Researcher: The surface this antibody Fv covers runs across helices and loops of a transcription regulator TrmB N-terminal domain-containing protein, mixing charged side chains with exposed backbone and nonpolar patches.

The target sequence is: MKGKRIHVADTLISLGLGRPVARTLAYLNTVYEATSYELGTVTGLPQPEVSIVMRQLKEHDWINEREEKKQGKGRPYKIYTLKVGFKDIITQLENQQRNAVEEVQARIKRLKELGK

The starting Fv is: VH: EVKLHQSGAELVNPGASVKISCKAPGYTKTRLIIEWVKQRPGHGLEWIGEINIYEGETNYNEKFKDKATFTADTSSNTAYMQLSSLTSDDSAVYYCAKSLTRYWGQGTTVTVSS VL: DIELTQSPSSMYASLGERVTITCKASQDIDGAVNWFQQKPGKSPKTLIYHFILLQDGVPSRFSGSGSGQDYSLIISSLEFEDMGIYYCLQGYYDTRTFGGGTKLELK

Predicted structure:
């Protein structure tokens, strides 16, 4: 039996997301918010890779980011939340897959016309 | 800090149904999964299942699929659990929780009269 | 159907003692373990989430460790307020599973 987060991540990968991004989204799907340290721990990613992943997610406009300072400890923490519903992310990925299939089919049709 | 607020204690007859509520803060409109947990005196904790408030998706522990029904009201950020065909084994404290049980409600005591 | 075997079921410890409570899963759970403390008549209080992460407001004498199937909650120096019942939870699989609990009492 596979864990729920693995099933979600595997499905996201099959829809075209990179593995680090898919694993991060799968975790964010289960929690309200997460720090960059938490994300690195859960996904097994070094902090620089976490930063790259979160930048990609922010470029998609799928996450919000804020900073928070705790109890006078030195560095602030970055905290991330999903900006959009997970169903909306899935719908966007489905549309991307549908468009890709349609584009391939159009290319095949053009090739068949050229072979005449 | 996130606070979950549950409805009050219930005293009910065997064979009846009861509906318990769990209200969560409405800080976002995108994602809120509420989980339900049962605790009988001296029996530890059992996970009943979960509902996504905004998308309506549910996931039930197989043990409770014929006992519990989850619903939600998105406008009030409230999750509901209905327990049916009550027996003395259903007498327990029921908790709601969120974020993989990181945050817990205060509990709702259900007592099924014998 | 994942079983969590929590050990011990009860224990006595002295103030200042290092206490270790263990939780063993029947399958690999990839660090998806939470630890809770429960006082009589109260809701569970989260101490540790995802096996190592300390919940805000929890004293630093609490820590978690583990990998694979084997996880531990550690109290580095027991204080009087630490008496209560401790539970682990696996959150890796579709059905969450709690350990049986550990009652911690002052010696």
């Amino acid at each position: 039996m596979k864990g729920k987060r693995i099933h979600v991540a595997d499905t996201l990968i099959s829809l075209g997301l990179g593995r680090p991004v898919a694993r991060t989204l799968a975790y964010l799907n289960t929690v309200y918010e997460a720090t960059s340290y938490e994300l690195g721990t859960v996904t097994g990613l070094p902090q620089p890779e976490v930063s790259i992943v979160m930048r990609q997610l922010k470029e998609h406009d799928w996450i919000n980011e804020r900073e928070e300072k705790k109890q006078g400890k030195g560095r602030p923490y970055k905290i991330y939340t999903l900006k959009v519903g997970f169903k909306d992310i899935i719908t966007q990925l489905e549309n991307q897959q549908r468009n890709a299939v349609e584009e391939v089919q159009a290319r095949i049709k053009r090739l068949k016309e050229l072979g005449k | 800090e996130v606070k979950l607020h549950q409805s009050g204690a219930e005293l009910v007859n065997p064979g009846a149904s009861v509906k318990i509520s769990c209200k969560a803060p409405g800080y976002t409109k995108t994602r809120l999964i509420i989980e339900w947990v049962k605790q009988r005196p001296g029996h530890g904790l059992e996970w009943i299942g979960e509902i996504n408030i905004y998308e309506g998706e549910t996931n039930y522990n197989e043990k409770f699929k014929d006992k519990a029904t989850f619903t939600a009201d998105t406008s009030s950020n409230t999750a509901y659990m209905q327990l049916s065909s009550l027996t003395s084994d259903d007498s327990a404290v029921y908790y709601c929780a969120k974020s993989l049980t990181r945050y817990w409600g205060q509990g709702t005591t259900v007592t099924v009269s014998s | 159907d994942i079983e969590l075997t929590q050990s011990p079921s009860s224990m006595y410890a002295s103030l200042g003692e290092r206490v270790t409570i263990t939780c063993k899963a029947s399958q690999d759970i990839d660090g998806a373990v939470n630890w809770f403390q429960q006082k009589p008549g109260k809701s569970p209080k989260t101490l540790i989430y995802h096996f190592i992460l300390l919940q805000d407001g929890v004293p630093s004498r609490f820590s978690g460790s583990g990998s694979g199937q084997d996880y531990s909650l550690i109290i580095s120096s027991l204080e009087f307020e630490d008496m209560g019942i401790y539970y682990c939870l696996q959150g890796y699989y579709d059905t969450r599973t709690f350990g049986g609990g550990t009652k911690l009492e002052l010696k």

Numbering runs sequentially along each chain, without an antibody scheme. How do the two meet?

Modeller: All the structures and binding effects here are computed predictions, not measurements. Binder residues carry a VH or VL label, and the rest are the target's. VH CDR-H1 and CDR-H3 gather around Asn29 to Tyr32, while CDR-H2 reaches Lys4 and Lys87. VL CDR-L2 lies along the helix bearing Tyr37, Glu38, Thr41 and Val42, and CDR-L3 covers the target's N-terminus.

Researcher: What happens with VH S99F in CDR-H3 and VL H50I in CDR-L2?

Modeller: Predicted affinity falls sharply against the starting design. VH Ser99 hydrogen-bonds to the Tyr32 backbone, and VL His50 rests against Thr41 and Val42. Neither replacement side chain can hydrogen-bond, but the mutant has no reliable modelled placement, and the two effects cannot be separated.

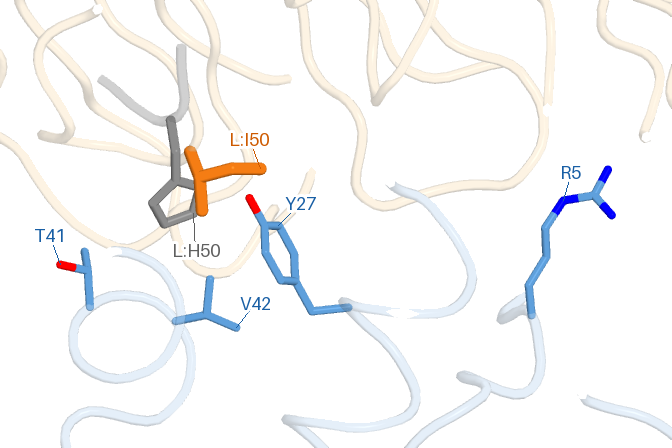
VL H50I near Arg5, Tyr27, Thr41 and Val42, with the old side chain gray, the new one orange and target residues blue. Only one of the repeated predictions is pictured each time, with dashes for its possible hydrogen bonds; the description keeps to bonds found in a majority of the models.

Researcher: What about VL A32S, in CDR-L1?

Modeller: Predicted affinity is about level. The alanine only grazes Arg5, whereas serine's hydroxyl hydrogen-bonds to it. Elsewhere, VH gains hydrogen bonds to Tyr32 and Leu82, while VL Asp56 loses its salt bridge to Lys70. These shifts may cancel, and the change is not kept.

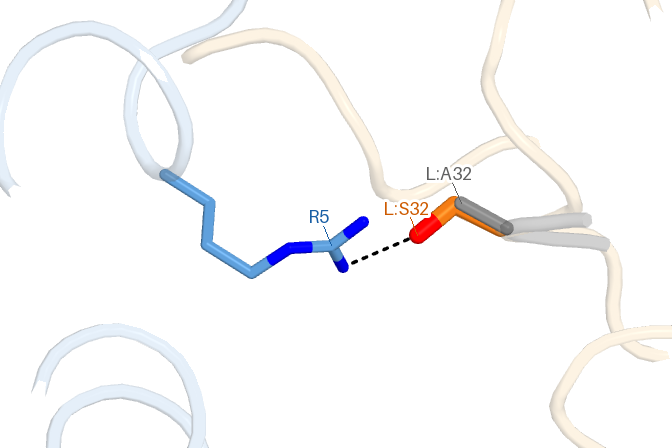
VL A32S beside target Arg5.

Researcher: And VL Y92H, in CDR-L3?

Modeller: The predicted effect is neutral. Tyrosine lies against Gly3 and Ile6, and the smaller histidine retains Ile6. VH picks up contacts with Glu33 and Leu82 but loses a hydrogen bond to Asn29. A smaller ring seems tolerable here, though the start remains the running best.

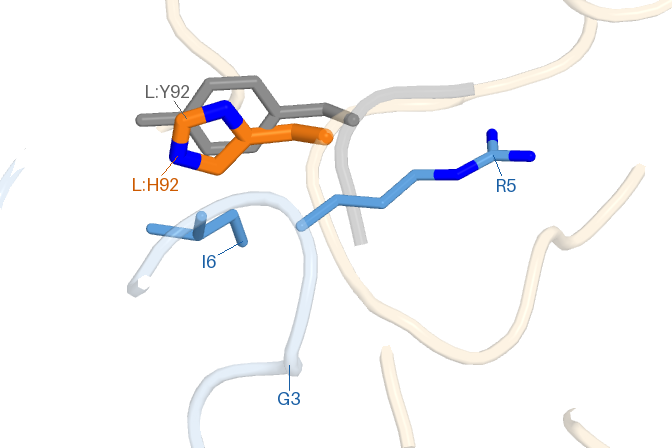
VL Y92H with target Gly3, Arg5 and Ile6.

Researcher: How does the framework change VL Y49T fare with VL Y92R?

Modeller: It is a predicted loss. The original tyrosines cover Glu38 and the Gly3 and Ile6 patch, respectively. Threonine has less reach, and arginine brings positive charge toward an already basic N-terminus. Either could matter, but the mutant's placement is too uncertain to tell.

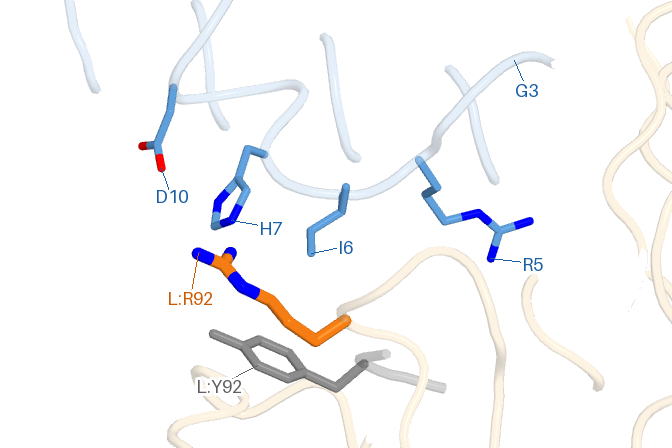
VL Y92R with target Gly3, Arg5, Ile6, His7 and Asp10.

Researcher: What does VL I52L do in CDR-L2?

Modeller: The modelled interaction is essentially unchanged. Isoleucine just brushes Thr41, and leucine, equally hydrophobic but differently branched, settles against it. The closer contact brings no evident benefit, so isoleucine stays.

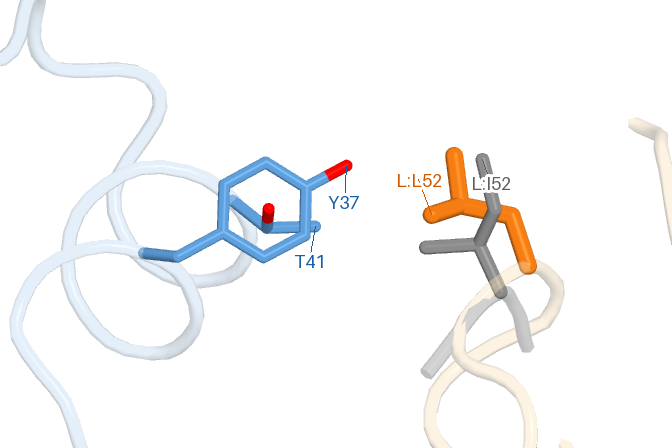
VL I52L near target Tyr37 and Thr41.

Researcher: Suppose VL Y92R comes with VL Y49F?

Modeller: Predicted affinity falls. VL Phe49 keeps the tyrosine's contact with Glu38, while VL Arg92 holds Ile6 but gives up Gly3. VH Asn59 now meets Lys4, and VL Arg96 sits near the like-charged Arg5. Both mutants containing VL Y92R lose ground, which suggests extra positive charge is unwelcome there, although that change never appears alone.

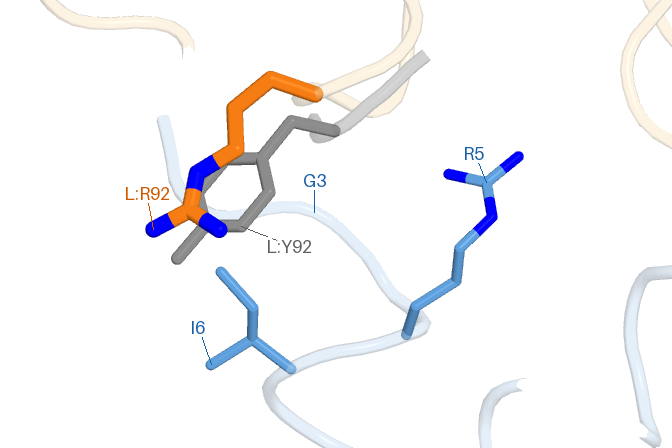
VL Y92R beside target Gly3, Arg5 and Ile6.

Researcher: What of VL Q27N in CDR-L1 with VL L53V in CDR-L2?

Modeller: The modelled interaction gets much weaker. VL Gln27 scarcely reaches Met1, whereas VL Leu53 lies against Tyr37 and Glu38. Both side chains become shorter. Leucine has more packing to lose, making it the likelier cause, but there is no dependable mutant structure to confirm this.

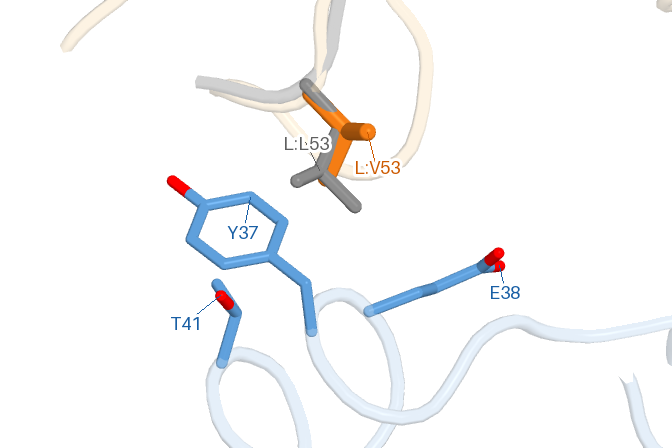
VL L53V with target Tyr37, Glu38 and Thr41.

Researcher: And VH T30S in CDR-H1, together with VL H50I?

Modeller: That pair gives a large predicted loss. VH Thr30 only skims Leu82, while VL His50 sits on Thr41 and Val42; where their replacements lie is unresolved. VL H50I is common to two steep drops, so I suspect branched isoleucine substitutes poorly for the flat, polar ring. The start is still the running best.

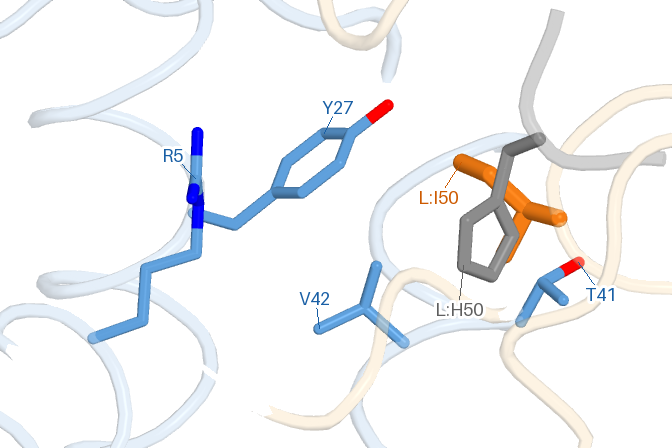
VL H50I among target Arg5, Tyr27, Thr41 and Val42.

Researcher: How does VH S99D do?

Modeller: Predicted affinity rises, and this becomes the running best. Aspartate preserves serine's hydrogen bond to the Tyr32 backbone and adds packing against Val31. Elsewhere, VL Asp30 forms a salt bridge with Arg23. A short carboxylate is a good hydrogen-bond acceptor, which plausibly suits this loop's exposed backbone.

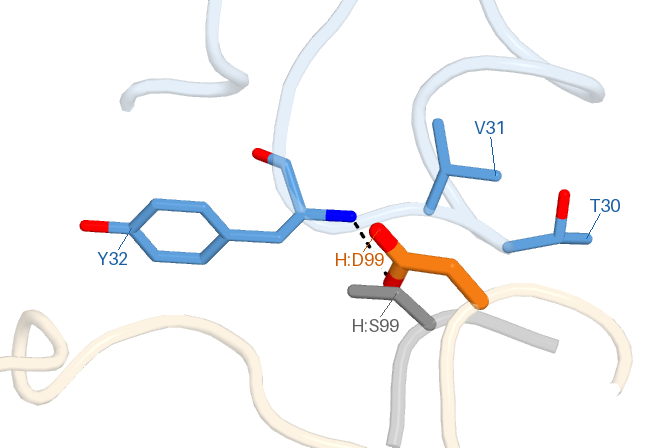
VH S99D beside target Thr30, Val31 and Tyr32.

Researcher: What does VL L53F do on that background?

Modeller: Its predicted effect is negative. In the running best, leucine touches Tyr37, Glu38 and Thr41. Phenylalanine touches these plus Val42, and CDR-L3 adds packing at Gly3 and Arg5. The contacts do not explain the loss, though the rigid ring may fit the helix less comfortably.

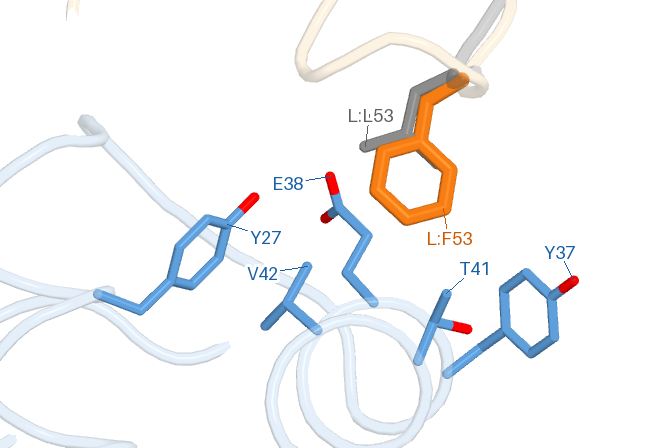
VL L53F with target Tyr27, Tyr37, Glu38, Thr41 and Val42, the old binder overlaid on the new pose.

Researcher: What about VH Y27N in CDR-H1 with VL Y93R in CDR-L3?

Modeller: The modelled interaction weakens. VH Tyr27 leans on target Tyr32, whereas asparagine finds no lasting contact. VL position 93 touches the N-terminus only lightly with either side chain. A salt bridge gained between VH Glu50 and Lys4 does not rescue the pair. Lost aromatic packing is a plausible cause, but the added positive charge could contribute.

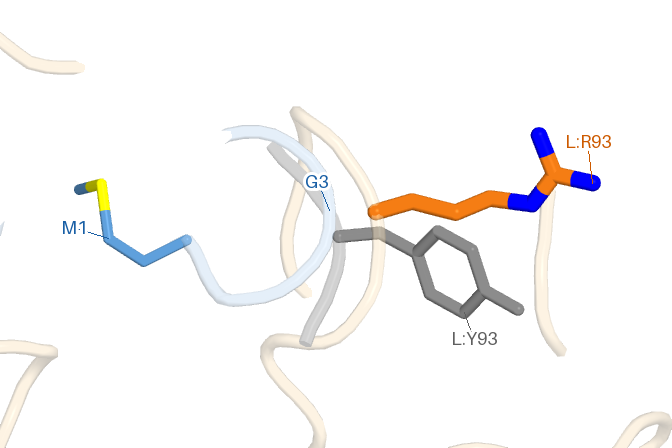
VL Y93R near target Met1 and Gly3.

Researcher: And VL D30Q in CDR-L1 with VL L53K?

Modeller: Predicted affinity drops steeply. Neutral glutamine cannot reproduce VL Asp30's salt bridge to Arg23, and lysine puts a charge where VL Leu53 fits against Tyr37, Glu38 and Thr41. Lysine might seem a natural partner for Glu38, but no trustworthy placement emerges, and either change could be responsible.

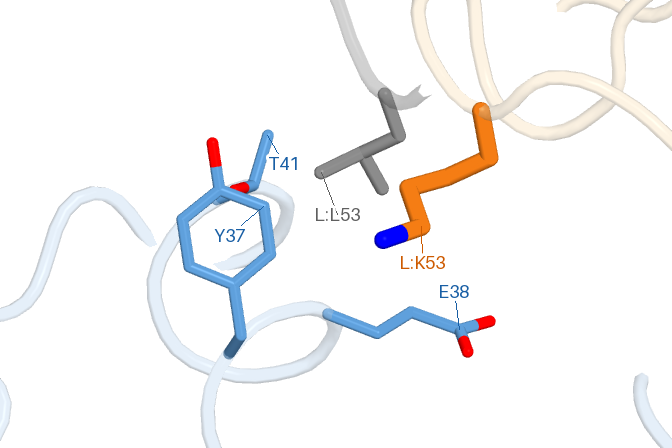
VL L53K with target Tyr37, Glu38 and Thr41.

Researcher: What comes of VH D99E?

Modeller: A predicted loss, so aspartate stays. Glutamate keeps the Val31 contact and the hydrogen bond to the Tyr32 backbone, and even adds packing against Tyr32, so the contacts offer no clear reason. With charge unchanged, the extra methylene may make the side chain too long or too costly to immobilize.

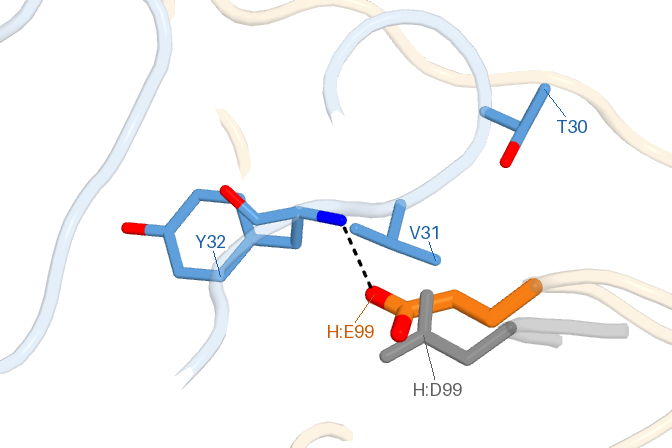
VH D99E beside target Thr30, Val31 and Tyr32.

Researcher: How about VH R31Q, in CDR-H1?

Modeller: The modelled interaction gets stronger, and the change joins VH S99D in the running best. Arginine packs against Asn29 and hydrogen-bonds to its side chain and backbone. Glutamine still touches Asn29, but bonds to the backbone of Leu28 and Val31 and reaches Leu82. Its amide both donates and accepts hydrogen bonds, which probably suits this stretch. VH Glu55 also gains hydrogen bonds and packing with Lys87, while the salt bridge from VL Asp30 to Arg23 disappears.

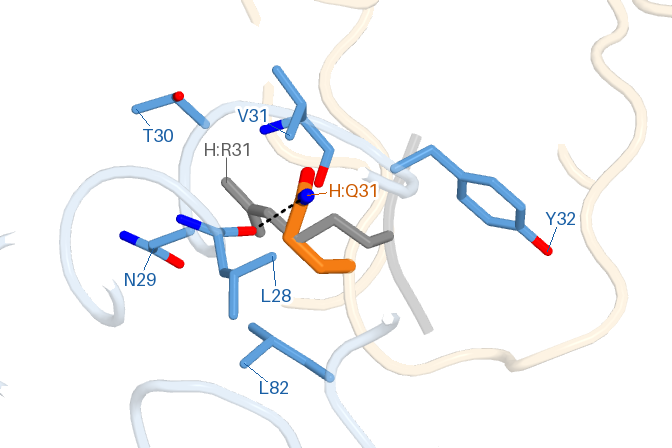
VH R31Q with target Leu28 through Tyr32 and Leu82.

Researcher: What does VH L100G do in CDR-H3?

Modeller: Predicted affinity goes down. Leucine covers Thr30 and Val31, while glycine hardly reaches Thr30. Salt bridges from VH Glu57 to Lys4 and from VH Arg102 to Glu38 also vanish. Removing the side chain likely costs hydrophobic burial and may loosen the loop, so leucine is retained.

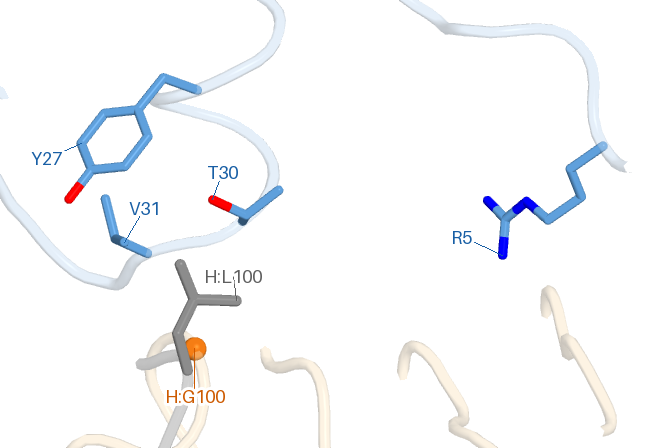
VH L100G near target Arg5, Tyr27, Thr30 and Val31.

Researcher: And VH T30A in CDR-H1 with VH T101A in CDR-H3?

Modeller: Together they bring a predicted gain, and both are kept. Going into this mutant, VH Thr30 hydrogen-bonds to the Leu82 backbone and touches Lys83 and Val84. Alanine gives up the bond but nestles against Leu82, Lys83 and Val84, and VH Glu55 gains contact with Gly85. VH position 101 has no persistent target contact before or after. A snugger fit at VH position 30 could explain the gain, but so could an indirect effect on CDR-H3.

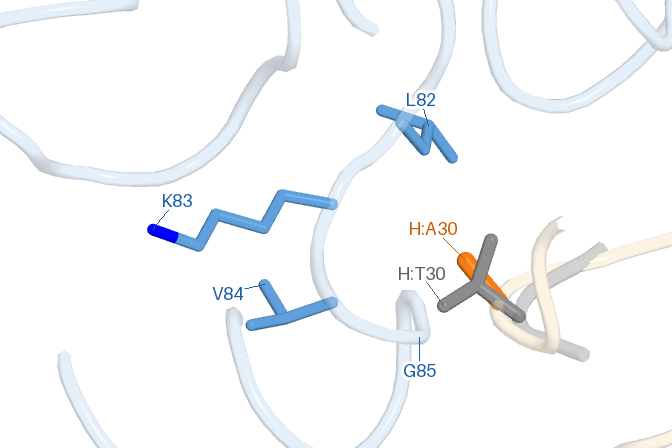
VH T30A with target Leu82, Lys83, Val84 and Gly85.

Researcher: Which design is best overall?

Modeller: The one carrying VH T30A, R31Q, S99D and T101A, with VL unchanged. It shows a large predicted gain over the start, and its interface is modelled with confidence.

Its sequence is: VH: EVKLHQSGAELVNPGASVKISCKAPGYTKAQLIIEWVKQRPGHGLEWIGEINIYEGETNYNEKFKDKATFTADTSSNTAYMQLSSLTSDDSAVYYCAKDLARYWGQGTTVTVSS VL: DIELTQSPSSMYASLGERVTITCKASQDIDGAVNWFQQKPGKSPKTLIYHFILLQDGVPSRFSGSGSGQDYSLIISSLEFEDMGIYYCLQGYYDTRTFGGGTKLELK

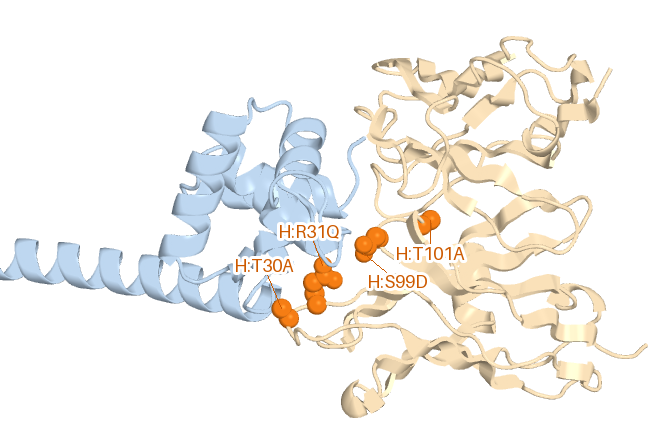
The whole final complex, with the target pale blue, the binder pale orange and side chains that differ from the start as orange spheres.

Researcher: So what does this target want from a binder?

Modeller: Around Leu28 to Tyr32, the predictions favor polar side chains sized to meet exposed backbone: glutamine over arginine at VH 31, and aspartate over serine or glutamate at VH 99. They favor packing alongside those bonds, from VH Leu100 and probably VH Tyr27. Alanines at VH 30 and 101 are supported only as a pair.

On the helix from Tyr37 to Val42, they favor keeping VL Leu53, probably with VL His50 and an aromatic ring at VL 49. The final model also has VH Glu55 and VH Glu57 engaging Lys87, VH Arg102 paired with Glu38, VL Asp56 paired with Lys70, and the CDR-L3 backbone hydrogen-bonding to Arg5.

The predictions argue against glycine at VH 100 and phenylalanine at VL 53. With less certainty, because the changes come in pairs, they discourage arginine at VL 92 or 93 facing the basic N-terminus, isoleucine at VL 50, valine or lysine at VL 53, and phenylalanine at VH 99. Added contact alone is a poor guide here, and the predictions favor side chains whose length and shape suit their site.